Designing a minibinder against bacterial ACR

A phenylalanine on a helix of the bacterial protein ACR is the landmark of this site, and the starting 81-residue minibinder surrounds it with hydrophobic side chains. Every structure and effect described here is computed, with nothing measured in a lab.

Target: MLPKNSAVSRCINLSGERVIAERVRTARSFFSRLKGLLGTDSLPKGEGLLIAPCQSIHMFGMRYAIDVIFFDKELAVIGLVQAIPPGKTSKLYGKAIGCVELPEGTIAEVGIALGDRLQFQALS

Starting binder: GVFRFEFKEIGGSIYLFVYLLNGELRSKFRLKKSATEKDLERVKEFIRKFKRGEELSEEELEFFDEHMEEVYRNPRYSVRR

A model of the two together, with the target as the first chain:
């Protein structure tokens, strides 16, 4: 079950019992999803943005590169996008129900792989 | 900004057009018939806050969804609803 709009959660890679991000904000409404990370100068280590529904992302107007993981209805990772730069768009992941936007390098640092299972743990 | 917002009256209904920086129409919303003039002003103020980069509350986001309905979404930029 995904967090509700504006909820903050901890994102865990269950397959390796590793923390992907300690504080993941949640964007479910149209404008929350539209805004995304726009207007920011960085995404701090340990933070993230869950966007759902989402099958692709656009980096138009972004100021820095990010990592993105796409997941399906079983919370299995089905897409890994490392260091997508400003002005680019990702592929369309047709089975994705959402994605998590993460600091550049997170996928490699945590060791996130296709088929890994995610969990979102409410922080309060 | 990254987006351009335009309110237009068409056929007696109020629409909000949301354009991307490249000029492509991303989405079009229609003000629900139940909305009052005060509701429209609140939607307009919400758009102004968004354009200024101000923090938007959960209540403000829900207010938009309550009074506006999406009637067009560009398939190149769509997400599953």
């Amino acid at each position: 079950m995904l967090p509700k709009n504006s909820a903050v959660s901890r994102c865990i890679n269950l397959s390796g019992e590793r923390v992907i991000a300690e504080r993941v904000r949640t964007a479910r409404s149209f404008f929350s999803r539209l805004k995304g990370l726009l207007g920011t100068d960085s995404l701090p280590k340990g933070e993230g943005l869950l966007i759902a529904p989402c099958q692709s992302i656009h980096m138009f107007g972004m100021r820095y590169a990010i990592d993105v993981i796409f997941f399906d209805k079983e919370l299995a990772v089905i897409g890994l996008v490392q260091a997508i730069p400003p002005g680019k768009t990702s592929k369309l992941y047709g089975k994705a129900i959402g994605c998590v936007e993460l600091p550049e390098g997170t996928i490699a640092e945590v060791g996130i792989a296709l088929g890994d299972r995610l969990q979102f743990q409410a922080l309060s | 900004g990254v987006f351009r917002f335009e309110f237009k009256e068409i056929g007696g209904s109020i629409y909000l057009f949301v354009y991307l920086l490249n000029g492509e129409l991303r989405s079009k919303f229609r003000l629900k018939k139940s909305a009052t003039e005060k509701d429209l002003e609140r939607v307009k103020e919400f758009i102004r806050k968004f354009k200024r980069g101000e923090e938007l509350s959960e209540e403000e986001l829900e207010f938009f969804d309550e009074h506006m309905e999406e009637v067009y979404r560009n398939p190149r930029y769509s997400v599953r609803r």

That phenylalanine is target F31. Each design below is made from, and compared with, the template: the best design so far.

1. Problem: What does F46L/E70L do to the starting binder? Solution: The predicted effect is neutral, so the template stays. In binder helix 1, F46 rests against target F31, which the smaller leucine only grazes. In strand 4, L70 gives up the glutamate's faint contact with target F30. Binder R73 also leaves the like-charged target R33, so losses and gains may cancel.

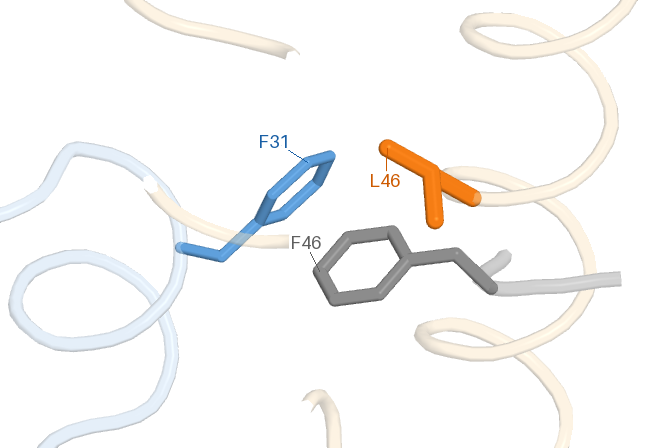
F46L beside target F31, with the old side chain gray, the new one orange and the target blue. Dashes in these pictures mark polar contacts in a single prediction; the discussion ignores those that don't recur across predictions.

2. Problem: Does R80H, in the binder's C-terminal loop, matter? Solution: The calculation has no real preference, and the template is kept. Arginine only brushes target P53 and histidine finds no steady partner, so there is little to lose.

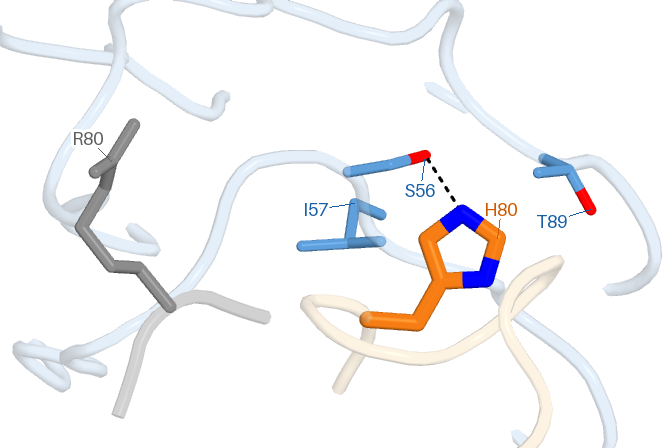
R80H with target S56, I57 and T89, the old binder overlaid on the new pose.

3. Problem: What about R81W, at the end of the chain? Solution: It is predicted to bind about as well and is set aside. Arginine has no lasting contact here, while tryptophan just reaches target H58. The pose shifts, and binder V2 leaves target L38.

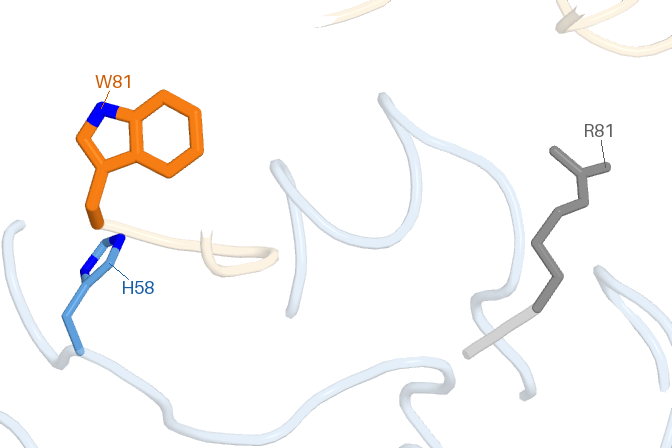
R81W with target H58, the old binder overlaid on the new pose.

4. Problem: How does L16F, in strand 2, fare? Solution: It is disfavored by the calculation and dropped. Leucine lightly touches target F31. The larger ring may crowd this spot, but the modelled complex is too uncertain to show a cause.

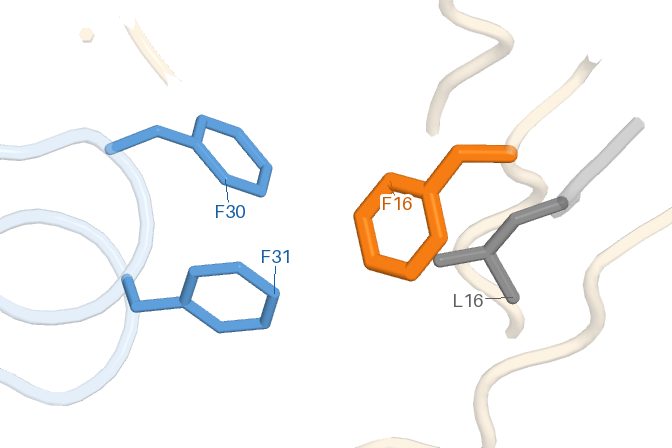
L16F with target F30 and F31.

5. Problem: What follows from R76L/R80H in the C-terminal loop? Solution: The pair is predicted to bind better and becomes the template. Unlike the unengaged arginine, L76 hydrogen-bonds through its backbone to target S56. H80 skims target P53 and Q55, while binder F3 gains target H58 and binder E58 bonds to target S6. Since R80H alone is neutral, R76L probably matters, perhaps by repositioning the loop.

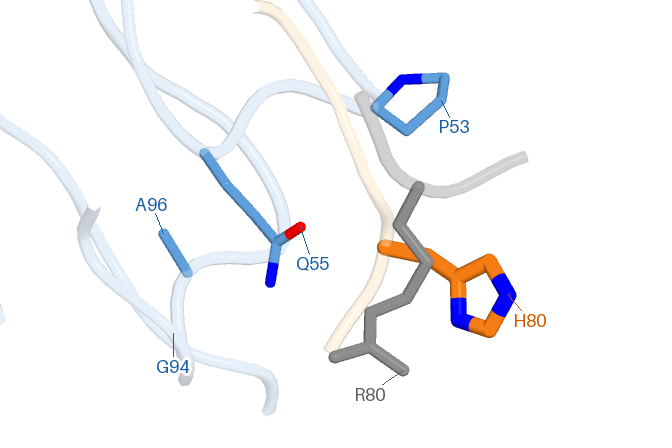
R80H with target P53, Q55, G94 and A96.

6. Problem: How do the more polar side chains of L20Q/F64Y compare? Solution: The computed result is a tie, leaving the template in place. In strand 2, L20 lies against target H58 and F60, whereas glutamine only grazes H58. In helix 2, Y64 keeps target F31 but loses F30. The pose shifts, and new hydrogen bonds from the binder's tail to target Q55 and S56 may compensate.

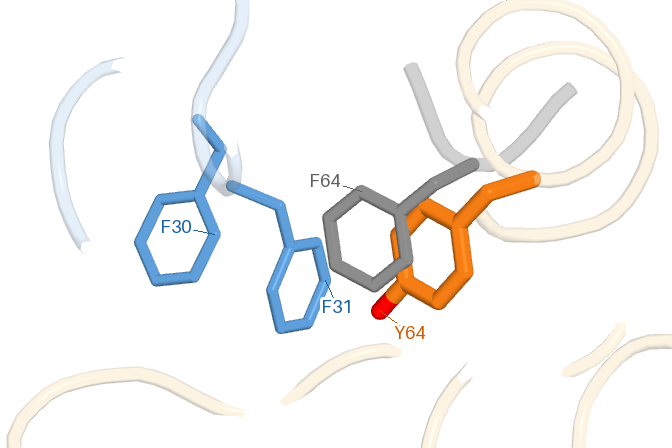
F64Y with target F30 and F31.

7. Problem: What does F3Y, adding a hydroxyl in strand 1, do? Solution: It is computed to be favorable and is carried forward. Phenylalanine lies against target L34, L38 and H58. Tyrosine stays on L34 and hydrogen-bonds to both the L34 backbone and H58. The hydroxyl probably satisfies polar groups at the edge of this hydrophobic patch.

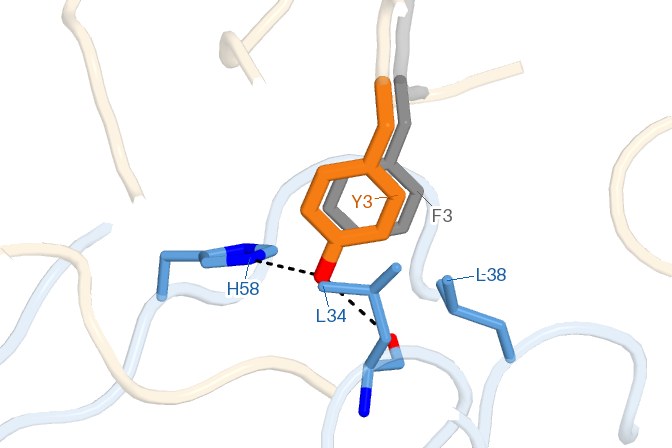
F3Y with target L34, L38 and H58.

8. Problem: Where does I47V/R81Q rank? Solution: The predicted effect is positive, and both substitutions join the template. In helix 1, valine has less contact with target F31 than isoleucine. Q81 still touches target E101 but lacks the arginine's salt bridge to it and its wider packing, and its backbone pairs with target H58 instead of L38. These changes, mostly losses, do not readily explain the gain.

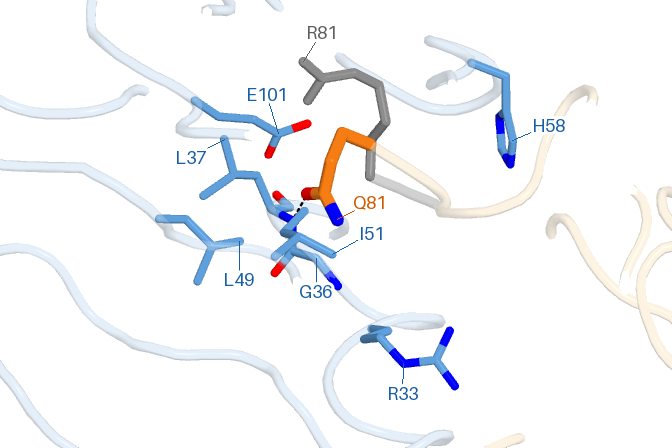
R81Q with target residues including R33, H58 and E101.

9. Problem: Does R73K, keeping the charge in strand 4, change anything? Solution: It is predicted to bind worse, so R73 stays. Arginine leans on target P53, which lysine hardly reaches. The flat guanidinium group may fit better, though this contact need not be the cause.

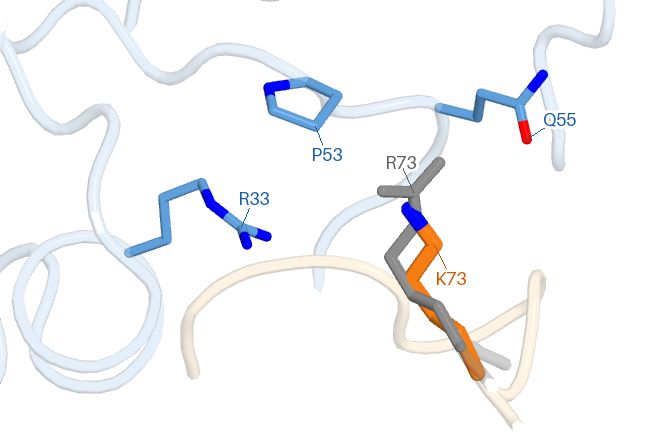
R73K with target R33, P53 and Q55.

10. Problem: What happens when V47L/S78T adds a carbon at each position? Solution: The design is strongly disfavored by the calculation and discarded. L47 meets target F31 more fully than valine. In the tail, the hydrogen bond from position 78 moves from the backbone of target S56 to that of Q55, and binder Y77 leaves target F60. A displaced tail is plausible, but neither substitution is tested alone.

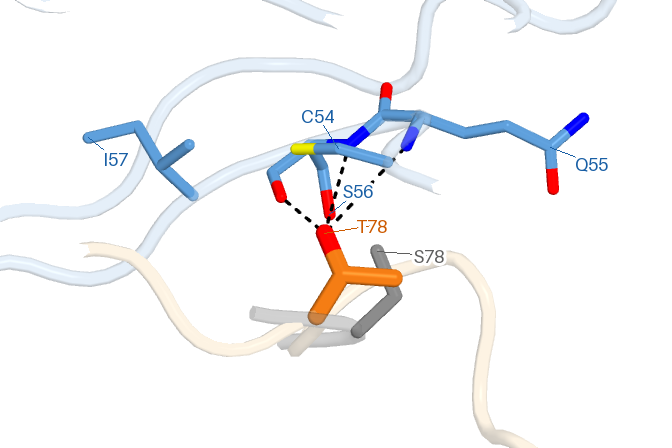
S78T with target C54, Q55, S56 and I57.

11. Problem: How does F29L, in strand 3, turn out? Solution: It is predicted to bind far better and becomes the template. Both side chains sit against target F30. With leucine, binder E70 also reaches F30 and forms a salt bridge with target R33, while binder L61 leaves target F31. A smaller, aliphatic side chain may let the surfaces settle together.

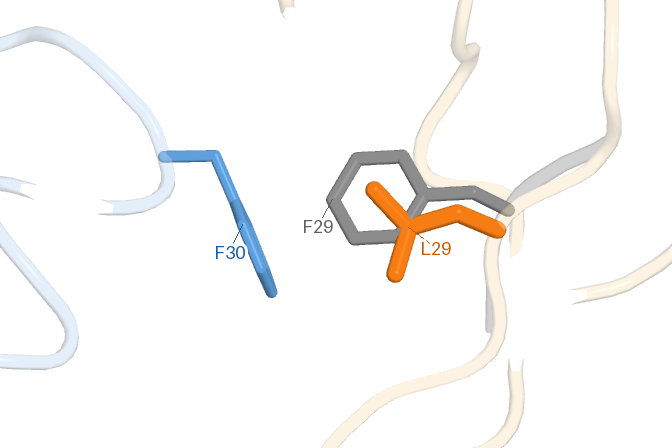
F29L with target F30.

12. Problem: What is the combined effect of R26V/F46I/H80Q? Solution: The set is favored by the calculation and adopted. In strand 3, V26 has less contact with target L34 but removes a positive charge beside target R33. I46 meets target F31 more firmly than phenylalanine does in the template, and Q80 reaches L34 where histidine has no partner. Less repulsion and closer packing could both contribute, but their shares cannot be separated.

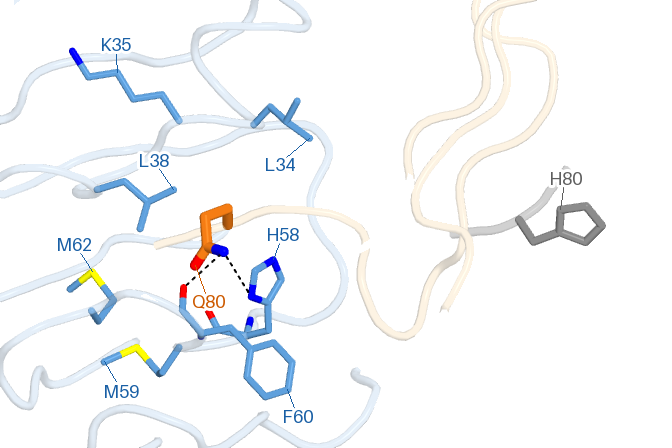
H80Q with target residues including L34, H58 and F60, the old binder overlaid on the new pose.

13. Problem: What does Y77S, removing a ring from the tail, do? Solution: Predicted binding hardly changes, and the template stands. Tyrosine lies against target F60 and T89, while serine holds nothing steadily. The ring's contacts appear dispensable.

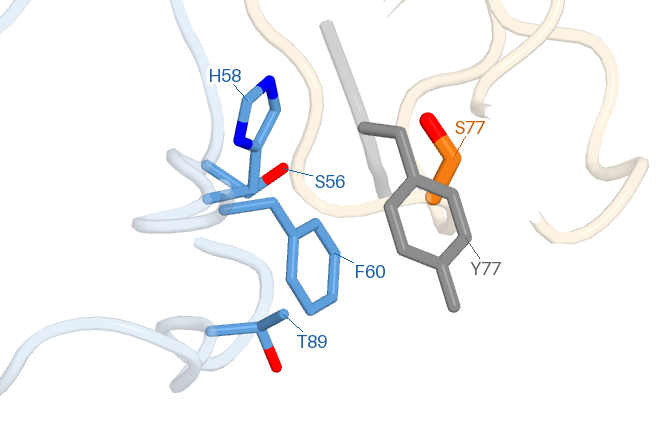
Y77S with target S56, H58, F60 and T89.

14. Problem: How does E70K/L76V compare? Solution: It is computed to be neutral and is not kept. K70 loses target F30 and replaces the salt bridge to target R33 with a like charge. V76 gives up the leucine's contacts with target S56 and L92. Binder R73 moves away from R33, but the contacts do not fully explain this tolerance.

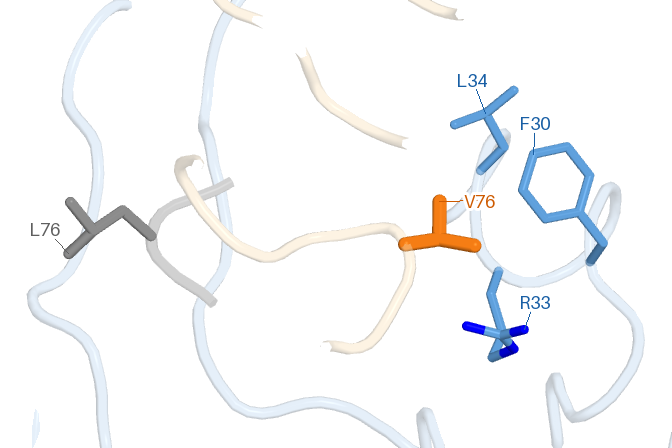
L76V with target F30, R33 and L34, the old binder overlaid on the new pose.

15. Problem: Does K51Q, in helix 1, make a difference? Solution: The predicted effect is negligible, so K51 remains. Neither side chain makes lasting contact with the target, which probably explains the result.

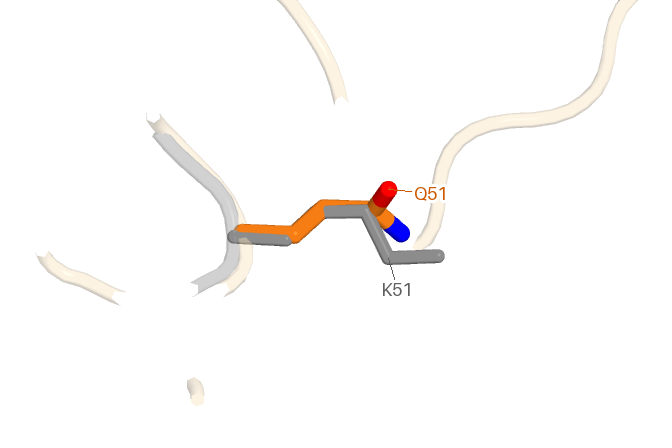
K51Q, with no target residue near enough to draw.

16. Problem: What comes of V2I/V79T/Q80R, at the two ends of the binder? Solution: The calculation places it level with the template, which is retained. Like valine, I2 covers target L38 and F60. T79 keeps target R33 but loses I51 and C54. R80 trades target L34 for R33 and a backbone hydrogen bond to H58, possibly balancing the loss.

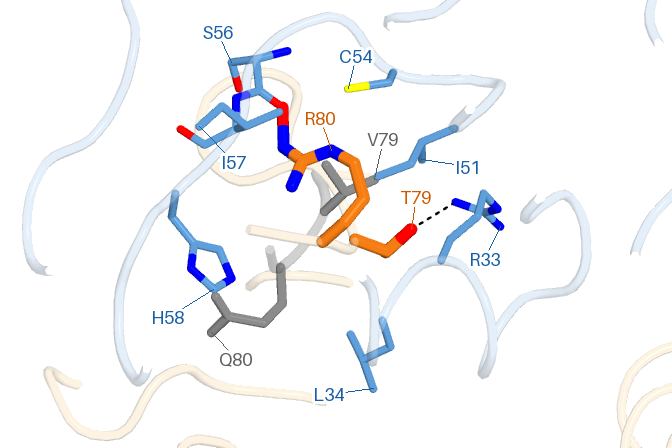
Q80R and V79T with target residues including R33, I51, C54 and H58.

17. Problem: What if L29V shortens this strand 3 side chain? Solution: It is predicted to bind about equally, and the template keeps L29. Valine still reaches target F30, suggesting that either branched aliphatic residue fits.

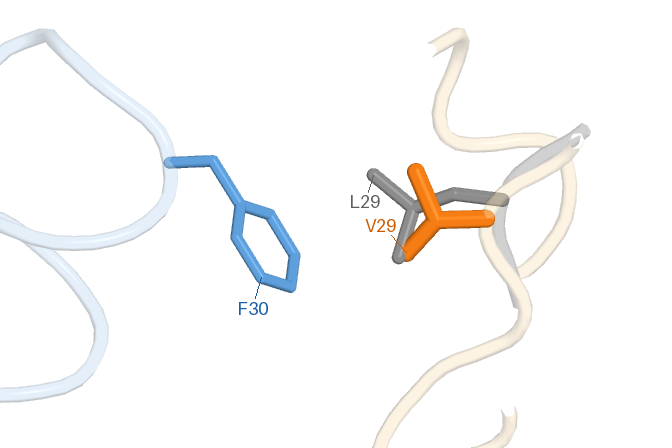
L29V with target F30.

18. Problem: How does Y3V/L61T fare? Solution: The predicted effect is negative, and neither substitution is kept. V3 still touches target L34 but loses the tyrosine's hydrogen bonds and its packing against target L38 and H58. In helix 2, T61 exchanges the leucine's hold on target F31 for glancing contacts with N5, S29 and S32. Either loss could be responsible.

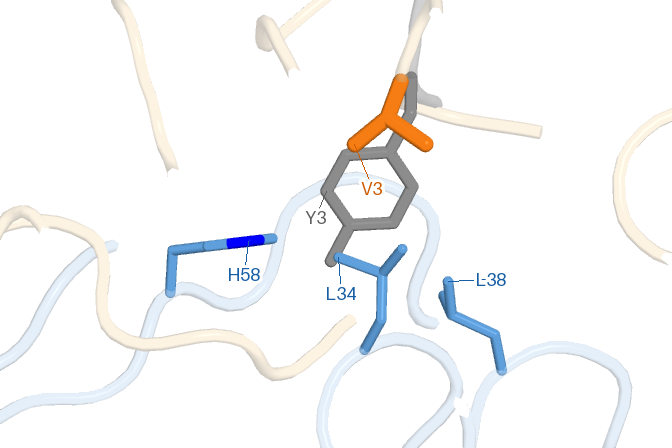
Y3V with target L34, L38 and H58.

The best overall is design 12, carrying F3Y/R26V/F29L/F46I/I47V/R76L/R80Q/R81Q relative to the start. It is predicted to bind far better than the starting binder, and its interface is modelled with confidence.

Final binder: GVYRFEFKEIGGSIYLFVYLLNGELVSKLRLKKSATEKDLERVKEIVRKFKRGEELSEEELEFFDEHMEEVYRNPLYSVQQ

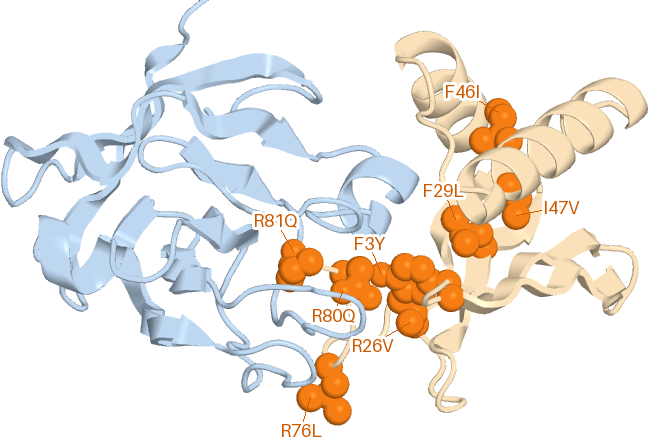
The final complex, with the target pale blue, the binder pale orange and side chains that differ from the start as orange spheres.

The predictions favor a binder that wraps target F30, F31 and L34 in hydrophobic side chains. Binder F5, I46, V47, F50, L56, L61 and F64 surround F31, while position 29 faces F30 and does better with leucine or valine than with phenylalanine. At binder position 3, tyrosine is favored, combining packing with hydrogen bonds to target H58 and the L34 backbone.

Along target Q55 to H58, the favored tail relies largely on hydrogen bonds involving backbone atoms and carries L76, S78 and Q81, though none is shown to be favorable alone. Near target R33, the best design has an uncharged residue at 26, while arginine is preferred to lysine at 73. Binder positions 51 and 77 tolerate the substitutions tried. The predictions argue against phenylalanine at 16, the smaller side chains of Y3V/L61T and, most strongly, the V47L/S78T pair.